Engineer: What is the target?

Analyst: A DUF6907 domain-containing protein from Amycolatopsis, possibly just one domain of it. The site spans several strands and neighbouring loops, with aromatic, polar and charged side chains.

Engineer: The target's sequence is: MNGQMTAVATRGAEYPDPFIPSPDQLKGTACIVCGADDAPEGQRIPVHHQDSPAVWACAEEATEACTLTGRPWWQTEPCPRWCQGTHNAYDQPADRQHFSKWESATPLSLQELDSYRIGDEYKHSAQFAIVYLQQPFRESAPKVRLTLPGNVNGFEFTVEEALSIAYALSFAVDLSAPTSMAT

The starting design, a 68-residue helical minibinder, is: SPMAPLQELIRVTAEEVMAAVERSGARLTKSELFELFAAEFYEQLPNKDREYLRRKFSQLLDDYRKRR

The predicted pose of the binder on its target:
């Protein structure tokens, strides 16, 4: 049972039901996730709720609260499936964007090694080409972002532009082959 | 992973900023925290892509807040 392990009242402390919040949680005197009523005012993160504008979560639980009660009040659409999901109700407009949890990192062997320090140790590593996705909440489509060595802002492409570049790279690789069907 | 040293450097430097701000009691937005991180550490980092660093910082901040 776990079973509903499971389902029998499981702890001595409050066990909030995420589908049936308490009156205190709905009126904003207790955290929507854990039921605590003692969070400092600056640690109370407003959370979207369909019917109750006063709902908040403890800062440490804001991401979980967004999952349980939907999403931040300013987020009208659910996250794309690739989004890392780091949104919360206090995000300022400039912070309201999706970033992918996925990235592709390719070491670039024709570039010099990077050198840097951690404490008294020098470290060396390859430089990388890195690809990931970004989409500000107000935009209807993702952008493909590419990081290359030395580039302070990276590059951004529409999906169509990224696809065109991918085809060009693949074509160049095919052209470079010394034999026609060497597979 | 060949990325692990870079990821570790970003994490250590970001968490240093987060801990210092937490000790001070200041309430800063994600962007304000990132700008402090960048002001202190950007020149020491091998990755210079500011948006990539912002992406990694956002994930690290979320993880930091969860661990408390």
């Amino acid at each position: 049972m776990n079973g509903q392990m499971t389902a029998v009242a499981t702890r001595g402390a409050e066990y909030p039901d995420p589908f049936i919040p308490s009156p205190d949680q709905l009126k904003g005197t207790a955290c929507i996730v854990c039921g605590a009523d003692d969070a400092p005012e600056g640690q109370r993160i407003p959370v979207h709720h369909q019917d109750s504008p006063a709902v908040w979560a403890c800062a440490e639980e804001a991401t979980e609260a967004c999952t349980l009660t939907g999403r931040p009040w300013w987020q009208t659409e659910p996250c794309p499936r690739w989004c890392q999901g780091t949104h919360n109700a206090y995000d300022q407009p400039a912070d309201r964007q999706h970033f992918s949890k996925w990235e592709s990192a390719t070491p670039l062997s024709l570039q010099e090694l990077d050198s840097y320090r951690i404490g008294d140790e020098y470290k060396h590593s390859a430089q990388f080409a890195i690809v990931y996705l970004q989409q500000p909440f107000r935009e209807s489509a993702p952008k493909v972002r590419l990081t290359l060595p030395g580039n302070v802002n990276g590059f951004e492409f529409t999906v169509e532009e990224a696809l065109s570049i991918a085809y060009a790279l693949s074509f160049a690789v095919d052209l470079s082959a010394p034999t026609s069907m060497a597979t | 992973s060949p990325m692990a040293p870079l990821q570790e450097l970003i994490r250590v430097t970001a968490e240093e900023v987060m801990a210092a701000v937490e000790r001070s009691g200041a309430r800063l937005t994600k962007s304000e925290l990132f700008e402090l991180f960048a002001a202190e550490f950007y020149e020491q980092l091998p990755n210079k892509d500011r948006e990539y660093l912002r992406r990694k910082f956002s994930q690290l901040l979320d993880d930091y807040r969860k661990r408390r």

How are replacements in the binder judged?

Analyst: Each trial is compared with the running best, initially the starting design. All structures and outcomes here are computed, not measured.

Engineer: What does Lys30 to Pro do to binding?

Analyst: Predicted binding becomes much weaker, with no reliable pose. In helix 2, Lys30 forms a salt bridge with the target's Asp91, hydrogen-bonds to its Thr86 backbone and touches its Asp95. Proline offers no charge or hydrogen-bond donor, and may also distort the helix.

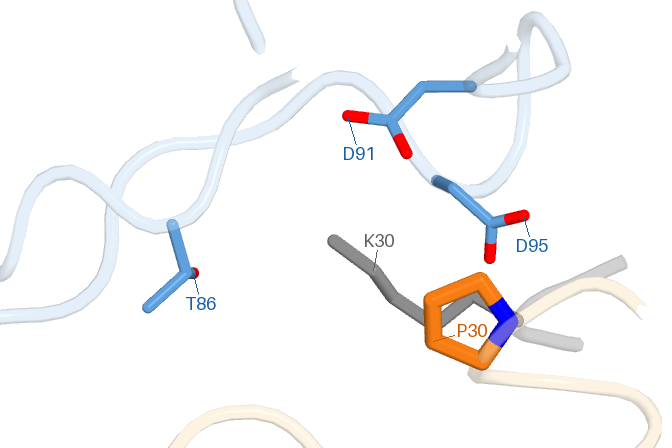
Lys30 to Pro, overlaid on the earlier pose near target Thr86, Asp91 and Asp95, with the old side chain gray, the new orange and target residues blue. Only one of the repeated predictions is pictured each time, with dashes for its possible hydrogen bonds; the text counts only contacts that most of the models share.

Engineer: Is Glu51 to Leu harmful or helpful?

Analyst: Very harmful in the prediction, which finds no dependable pose. Glu51, in helix 3, hydrogen-bonds to the target's Gln134 and lies against its Arg145. Leucine probably suits these polar neighbours poorly.

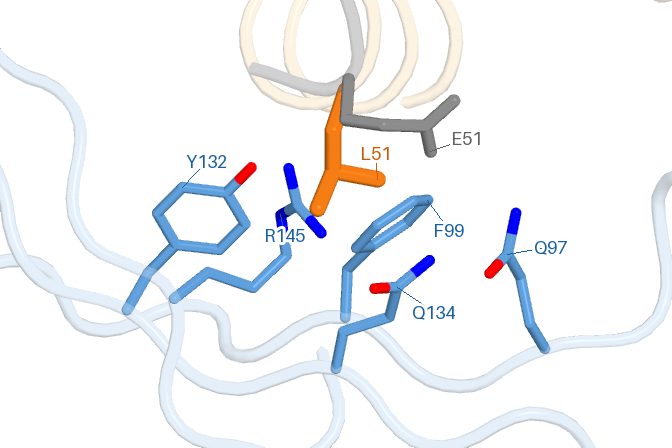
Glu51 to Leu, overlaid on the earlier pose near target Gln134 and Arg145.

Engineer: After Pro46 to Asn, does the binder hold more or less avidly?

Analyst: Far less avidly, the model suggests, and its placement becomes uncertain. Pro46 rests against the target's Asp114 and Tyr116. Its ring may matter chiefly by stiffening the loop before helix 3.

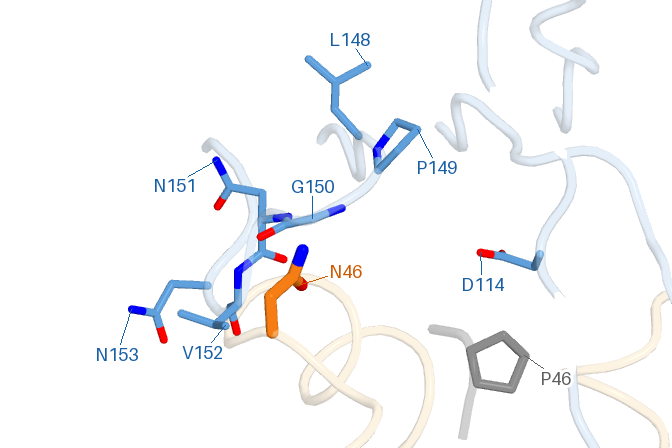
Asn replacing Pro46, overlaid on the earlier pose near target Asp114 and Val152.

Engineer: What consequence does Asp49 to Ile have?

Analyst: Computed binding becomes weaker. In that same loop, Asp49 makes a salt bridge with the target's Arg145 and a hydrogen bond to its Thr147. Isoleucine merely touches Thr147. The pose shifts, and despite new contacts nearby, binder Glu51 loses its bond to target Gln134. The carboxylate appears to anchor this region.

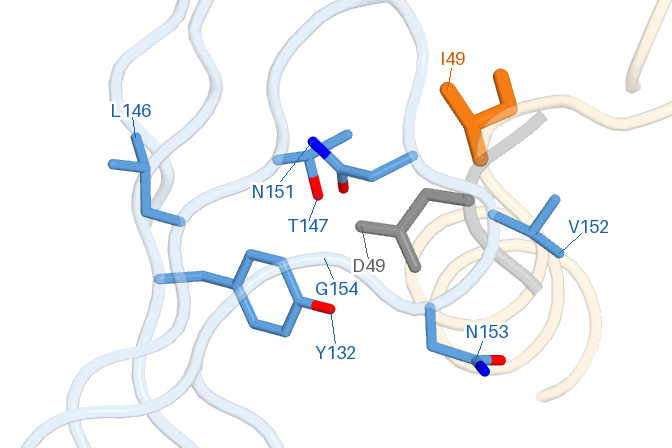
Asp49 to Ile, with target Tyr132 and Thr147.

Engineer: Does Lys56 to Asn help or harm?

Analyst: It is predicted to harm greatly, leaving no trustworthy pose. Lys56, in helix 3, pairs with the target's Glu103. That lost charge need not be the whole explanation, since asparagine also tends to destabilize helices.

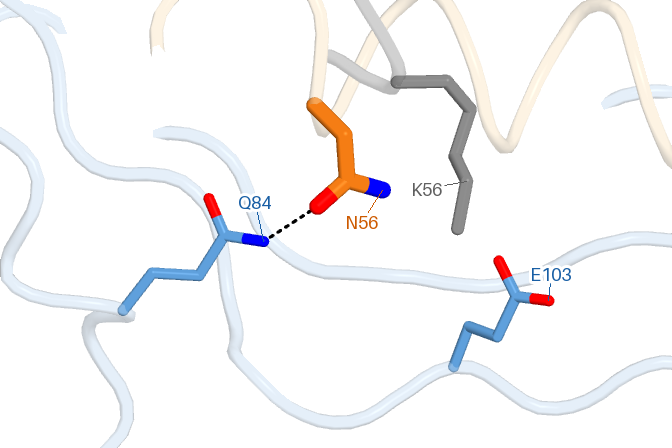
Lys56 to Asn, with target Gln84 and Glu103.

Engineer: Is binding more or less avid with Asp49 to Val, Gln59 to His and Arg68 to Ser together?

Analyst: Much less avid, by prediction, with no settled pose. Gln59, in helix 3, originally touches the target's Gln84, while the terminal Arg68 has no lasting contact. Losing the Asp49 carboxylate again is a plausible cause, but the three effects cannot be separated.

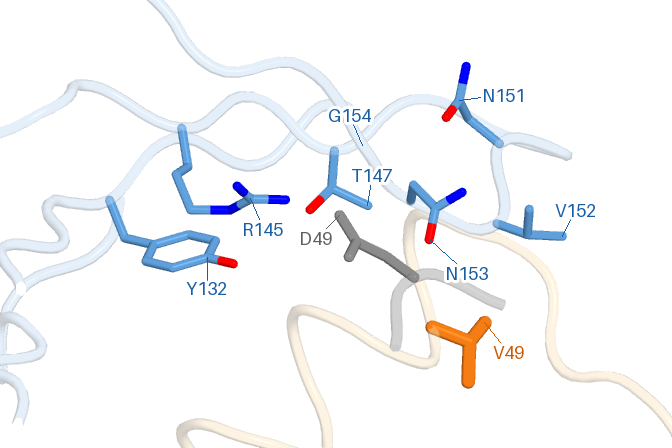
Asp49 to Val, overlaid on the earlier pose near target Arg145 and Thr147.

Engineer: How does Leu9 to Tyr affect binding?

Analyst: Predicted binding becomes stronger, making this the running best. Both side chains reach from helix 1 to the target's Tyr116 and Ile118, and the larger ring may cover them better. Binder Pro46 also leaves the target's Asp114 and Tyr116. Instead, binder Leu45 meets Asp114, while binder Gln44 touches Tyr116 and hydrogen-bonds to the target's Arg117 backbone.

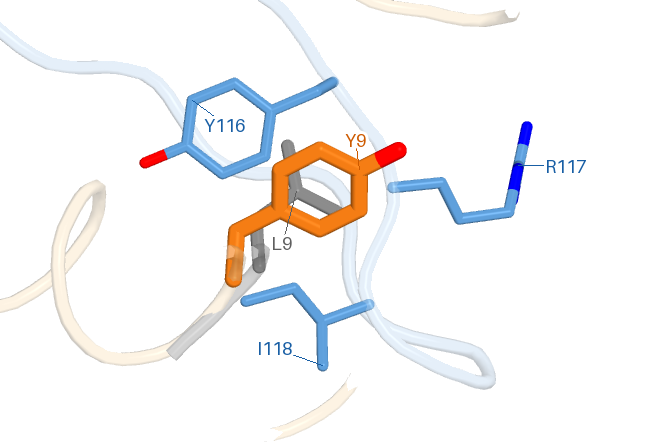
Leu9 to Tyr, with target Tyr116, Arg117 and Ile118.

Engineer: Is Gln59 to Leu helpful or harmful?

Analyst: Harmful, as modelled. In the running best, Gln59 hydrogen-bonds to the target's Gln84, whereas leucine only grazes Gln84 and Thr86. The recent contacts of binder Gln44 and Leu45 also vanish as Pro46 regains its old ones. This loop of the target seems to prefer a polar partner.

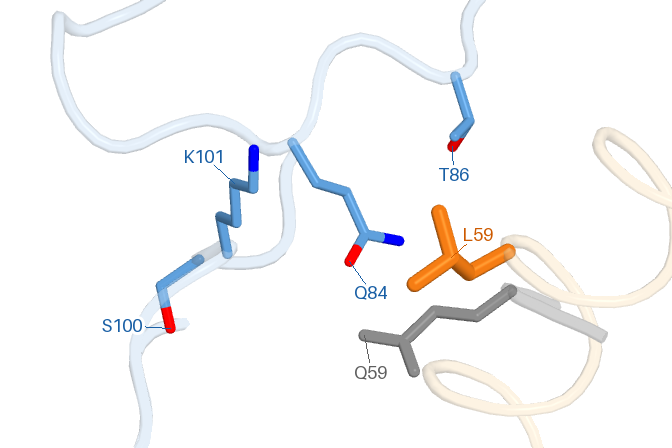
Gln59 to Leu, with target Gln84 and Thr86.

Engineer: Does Gln44 to Arg make binding more or less avid?

Analyst: Less avid, the prediction says. Gln44, late in helix 2, lies against the target's Tyr116 and Arg117 and bonds to the latter's backbone. Arginine keeps no stable contact, perhaps because it is too long or is repelled by Arg117. Contacts gained elsewhere do not compensate.

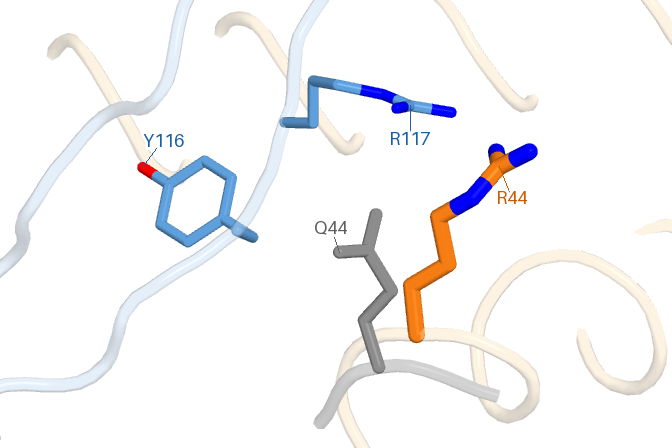
Gln44 to Arg, with target Tyr116 and Arg117.

Engineer: What follows from Arg55 to Lys?

Analyst: Computed binding strengthens, and this becomes the running best. From helix 3, lysine keeps the salt bridge to the target's Glu103, the contact with its Phe99 and Tyr132, and the bond to its Ser100 backbone. Bonds to the target's Lys101 and Trp102 backbones go, but the Lys55 backbone bonds to target Gln84, and binder Asp49 to target Tyr132. The slimmer cation may simply fit better.

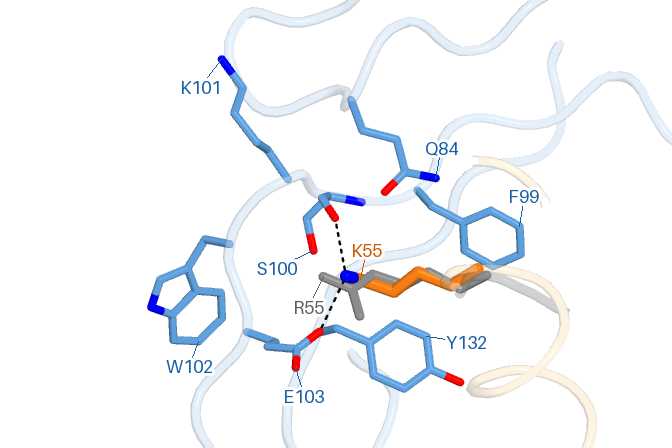
Arg55 to Lys, with target Phe99, Ser100, Glu103 and Tyr132.

Engineer: Do Lys48 to Phe, Ser58 to Asn and Lys66 to Leu together harm or help?

Analyst: They help in the model, giving a new running best. Loop residue 48 trades a salt bridge with the target's Asp114 for glancing contact with its Ile130, Asn151 and Val152. In helix 3, residue 58 loses its hydrogen bond to the target's Thr86, and residue 66 has no steady contact either way. Binder Pro5 and Val12 newly meet target Tyr116 and Ile118, respectively. The local contacts do not explain the gain, and no single replacement can take credit.

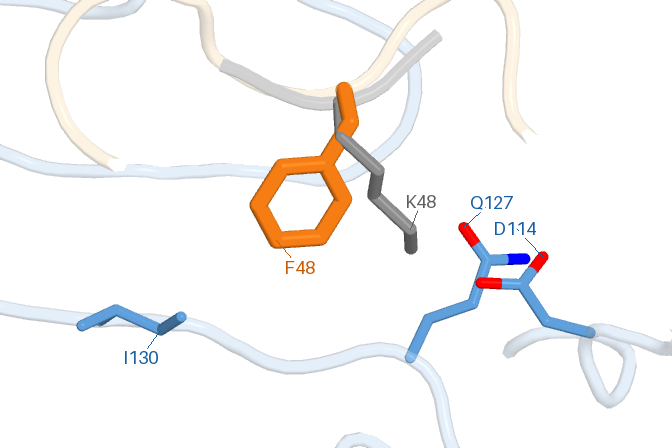
Lys48 to Phe, with target Asp114, Gln127 and Ile130.

Engineer: After Lys56 to Tyr, is binding more or less avid?

Analyst: Apparently neither; predicted binding looks unchanged, so the running best stays. The salt bridge to the target's Glu103 disappears, and tyrosine finds no lasting partner. That bridge therefore seems dispensable here. Asparagine's poor showing may reflect helix stability or the earlier design's different sequence.

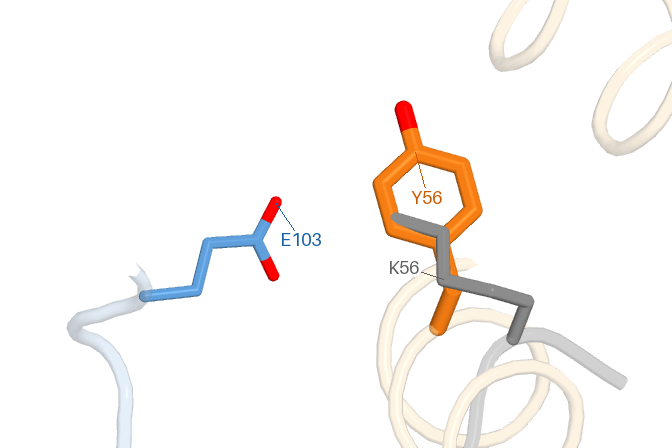
Lys56 to Tyr, with target Glu103.

Engineer: What does Gln59 to Arg do to binding?

Analyst: Little, by prediction, and it is not kept. Gln59 by now only brushes the target's Gln84 and Thr86. Arginine bonds to the Gln84 backbone and leans on Thr86, but the pose shifts and binder Tyr42 leaves target Val152. Gain and loss may cancel.

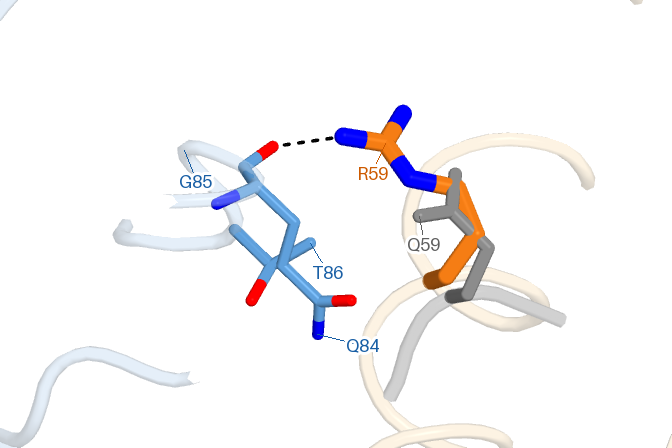
Gln59 to Arg, with target Gln84, Gly85 and Thr86.

Engineer: Is Tyr52 to Phe harmful or helpful?

Analyst: Roughly neutral in the model, so tyrosine stays. This helix 3 residue loses its hydrogen bond to the target's Glu103, but still nestles against Glu103, Ile130 and Tyr132, and its backbone still bonds to Tyr132. The hydroxyl seems to add little.

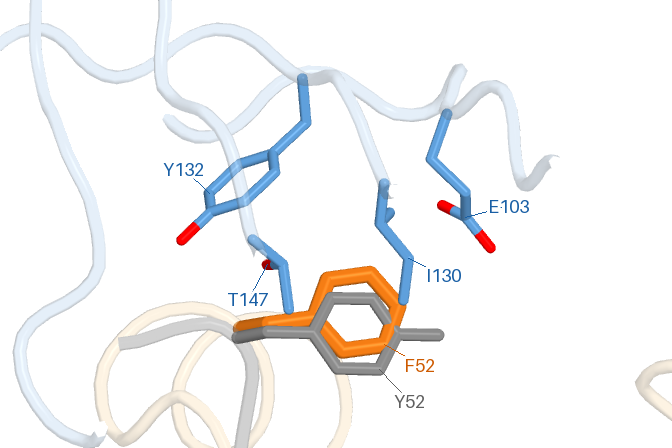
Tyr52 to Phe, with target Glu103, Ile130 and Tyr132.

Engineer: With Asp62 to Glu, does the binder hold more or less avidly?

Analyst: About as avidly, as computed, and the running best stands. Both acids touch the target's Thr86 from helix 3, so the extra length apparently adds nothing.

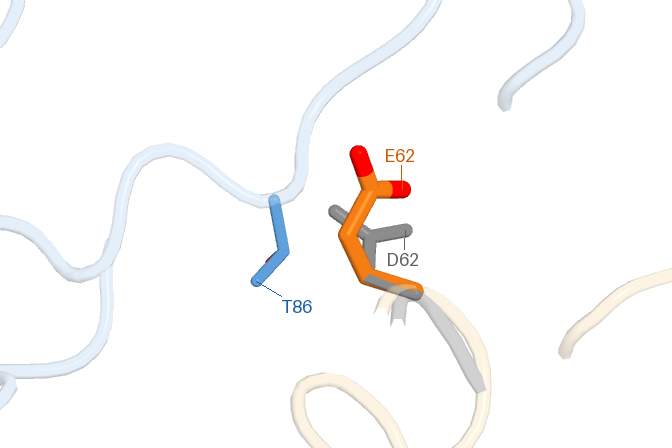
Asp62 to Glu beside target Thr86, with the old binder overlaid on the new pose.

Engineer: What consequence do Tyr9 to Leu, Ala38 to Val and Tyr52 to Phe have together?

Analyst: Predicted binding is about unchanged, and they are not adopted. Leu9 still meets the target's Tyr116 and Ile118, Phe52 again loses only the bond to target Glu103, and residue 38, in helix 2, has no steady contact before or after. The pose shifts, trading contacts elsewhere. Tyrosine's earlier advantage at position 9 may depend on context, or be offset here.

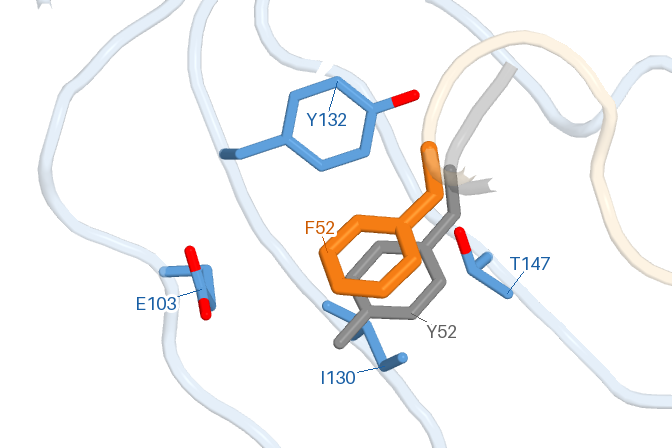
Tyr52 to Phe in the combined variant, with target Glu103, Ile130 and Tyr132.

Engineer: Which design is best overall?

Analyst: The one carrying Leu9 to Tyr, Arg55 to Lys, Lys48 to Phe, Ser58 to Asn and Lys66 to Leu. It is predicted to bind far better than the start, with a confidently modelled interface.

Its sequence is: SPMAPLQEYIRVTAEEVMAAVERSGARLTKSELFELFAAEFYEQLPNFDREYLRKKFNQLLDDYRLRR

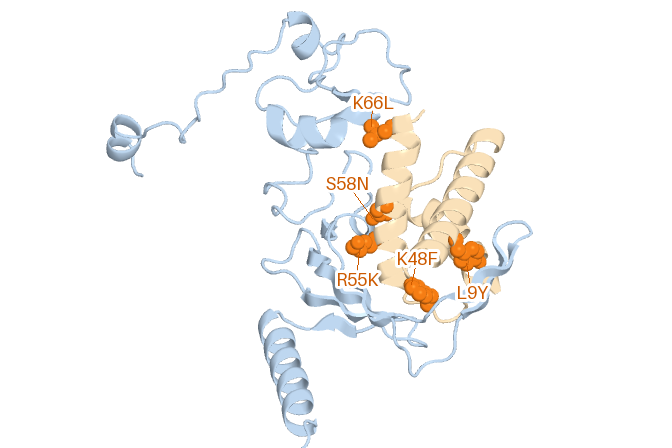
The final complex, with the target pale blue, the binder pale orange and side chains differing from the start as orange spheres.

Engineer: So what does this target want from a binder?

Analyst: The predictions favor polar anchors: binder Lys30 by target Asp91, Asp49 by target Arg145 and Thr147, Glu51 by target Gln134, and Gln44 at the target's Arg117 backbone. They favor lysine over arginine at binder position 55, beside target Glu103. Tyrosine or phenylalanine at 52 suits the target's Ile130 and Tyr132, and a large hydrophobic side chain at 9, with some preference for tyrosine, suits its Tyr116 and Ile118. Pro46 is worth keeping, probably for loop shape. Position 59 accepts glutamine or arginine, and 62 either acid.

They disfavor proline at 30, arginine at 44, asparagine at 46 or 56, and aliphatic side chains at 49, 51 or 59.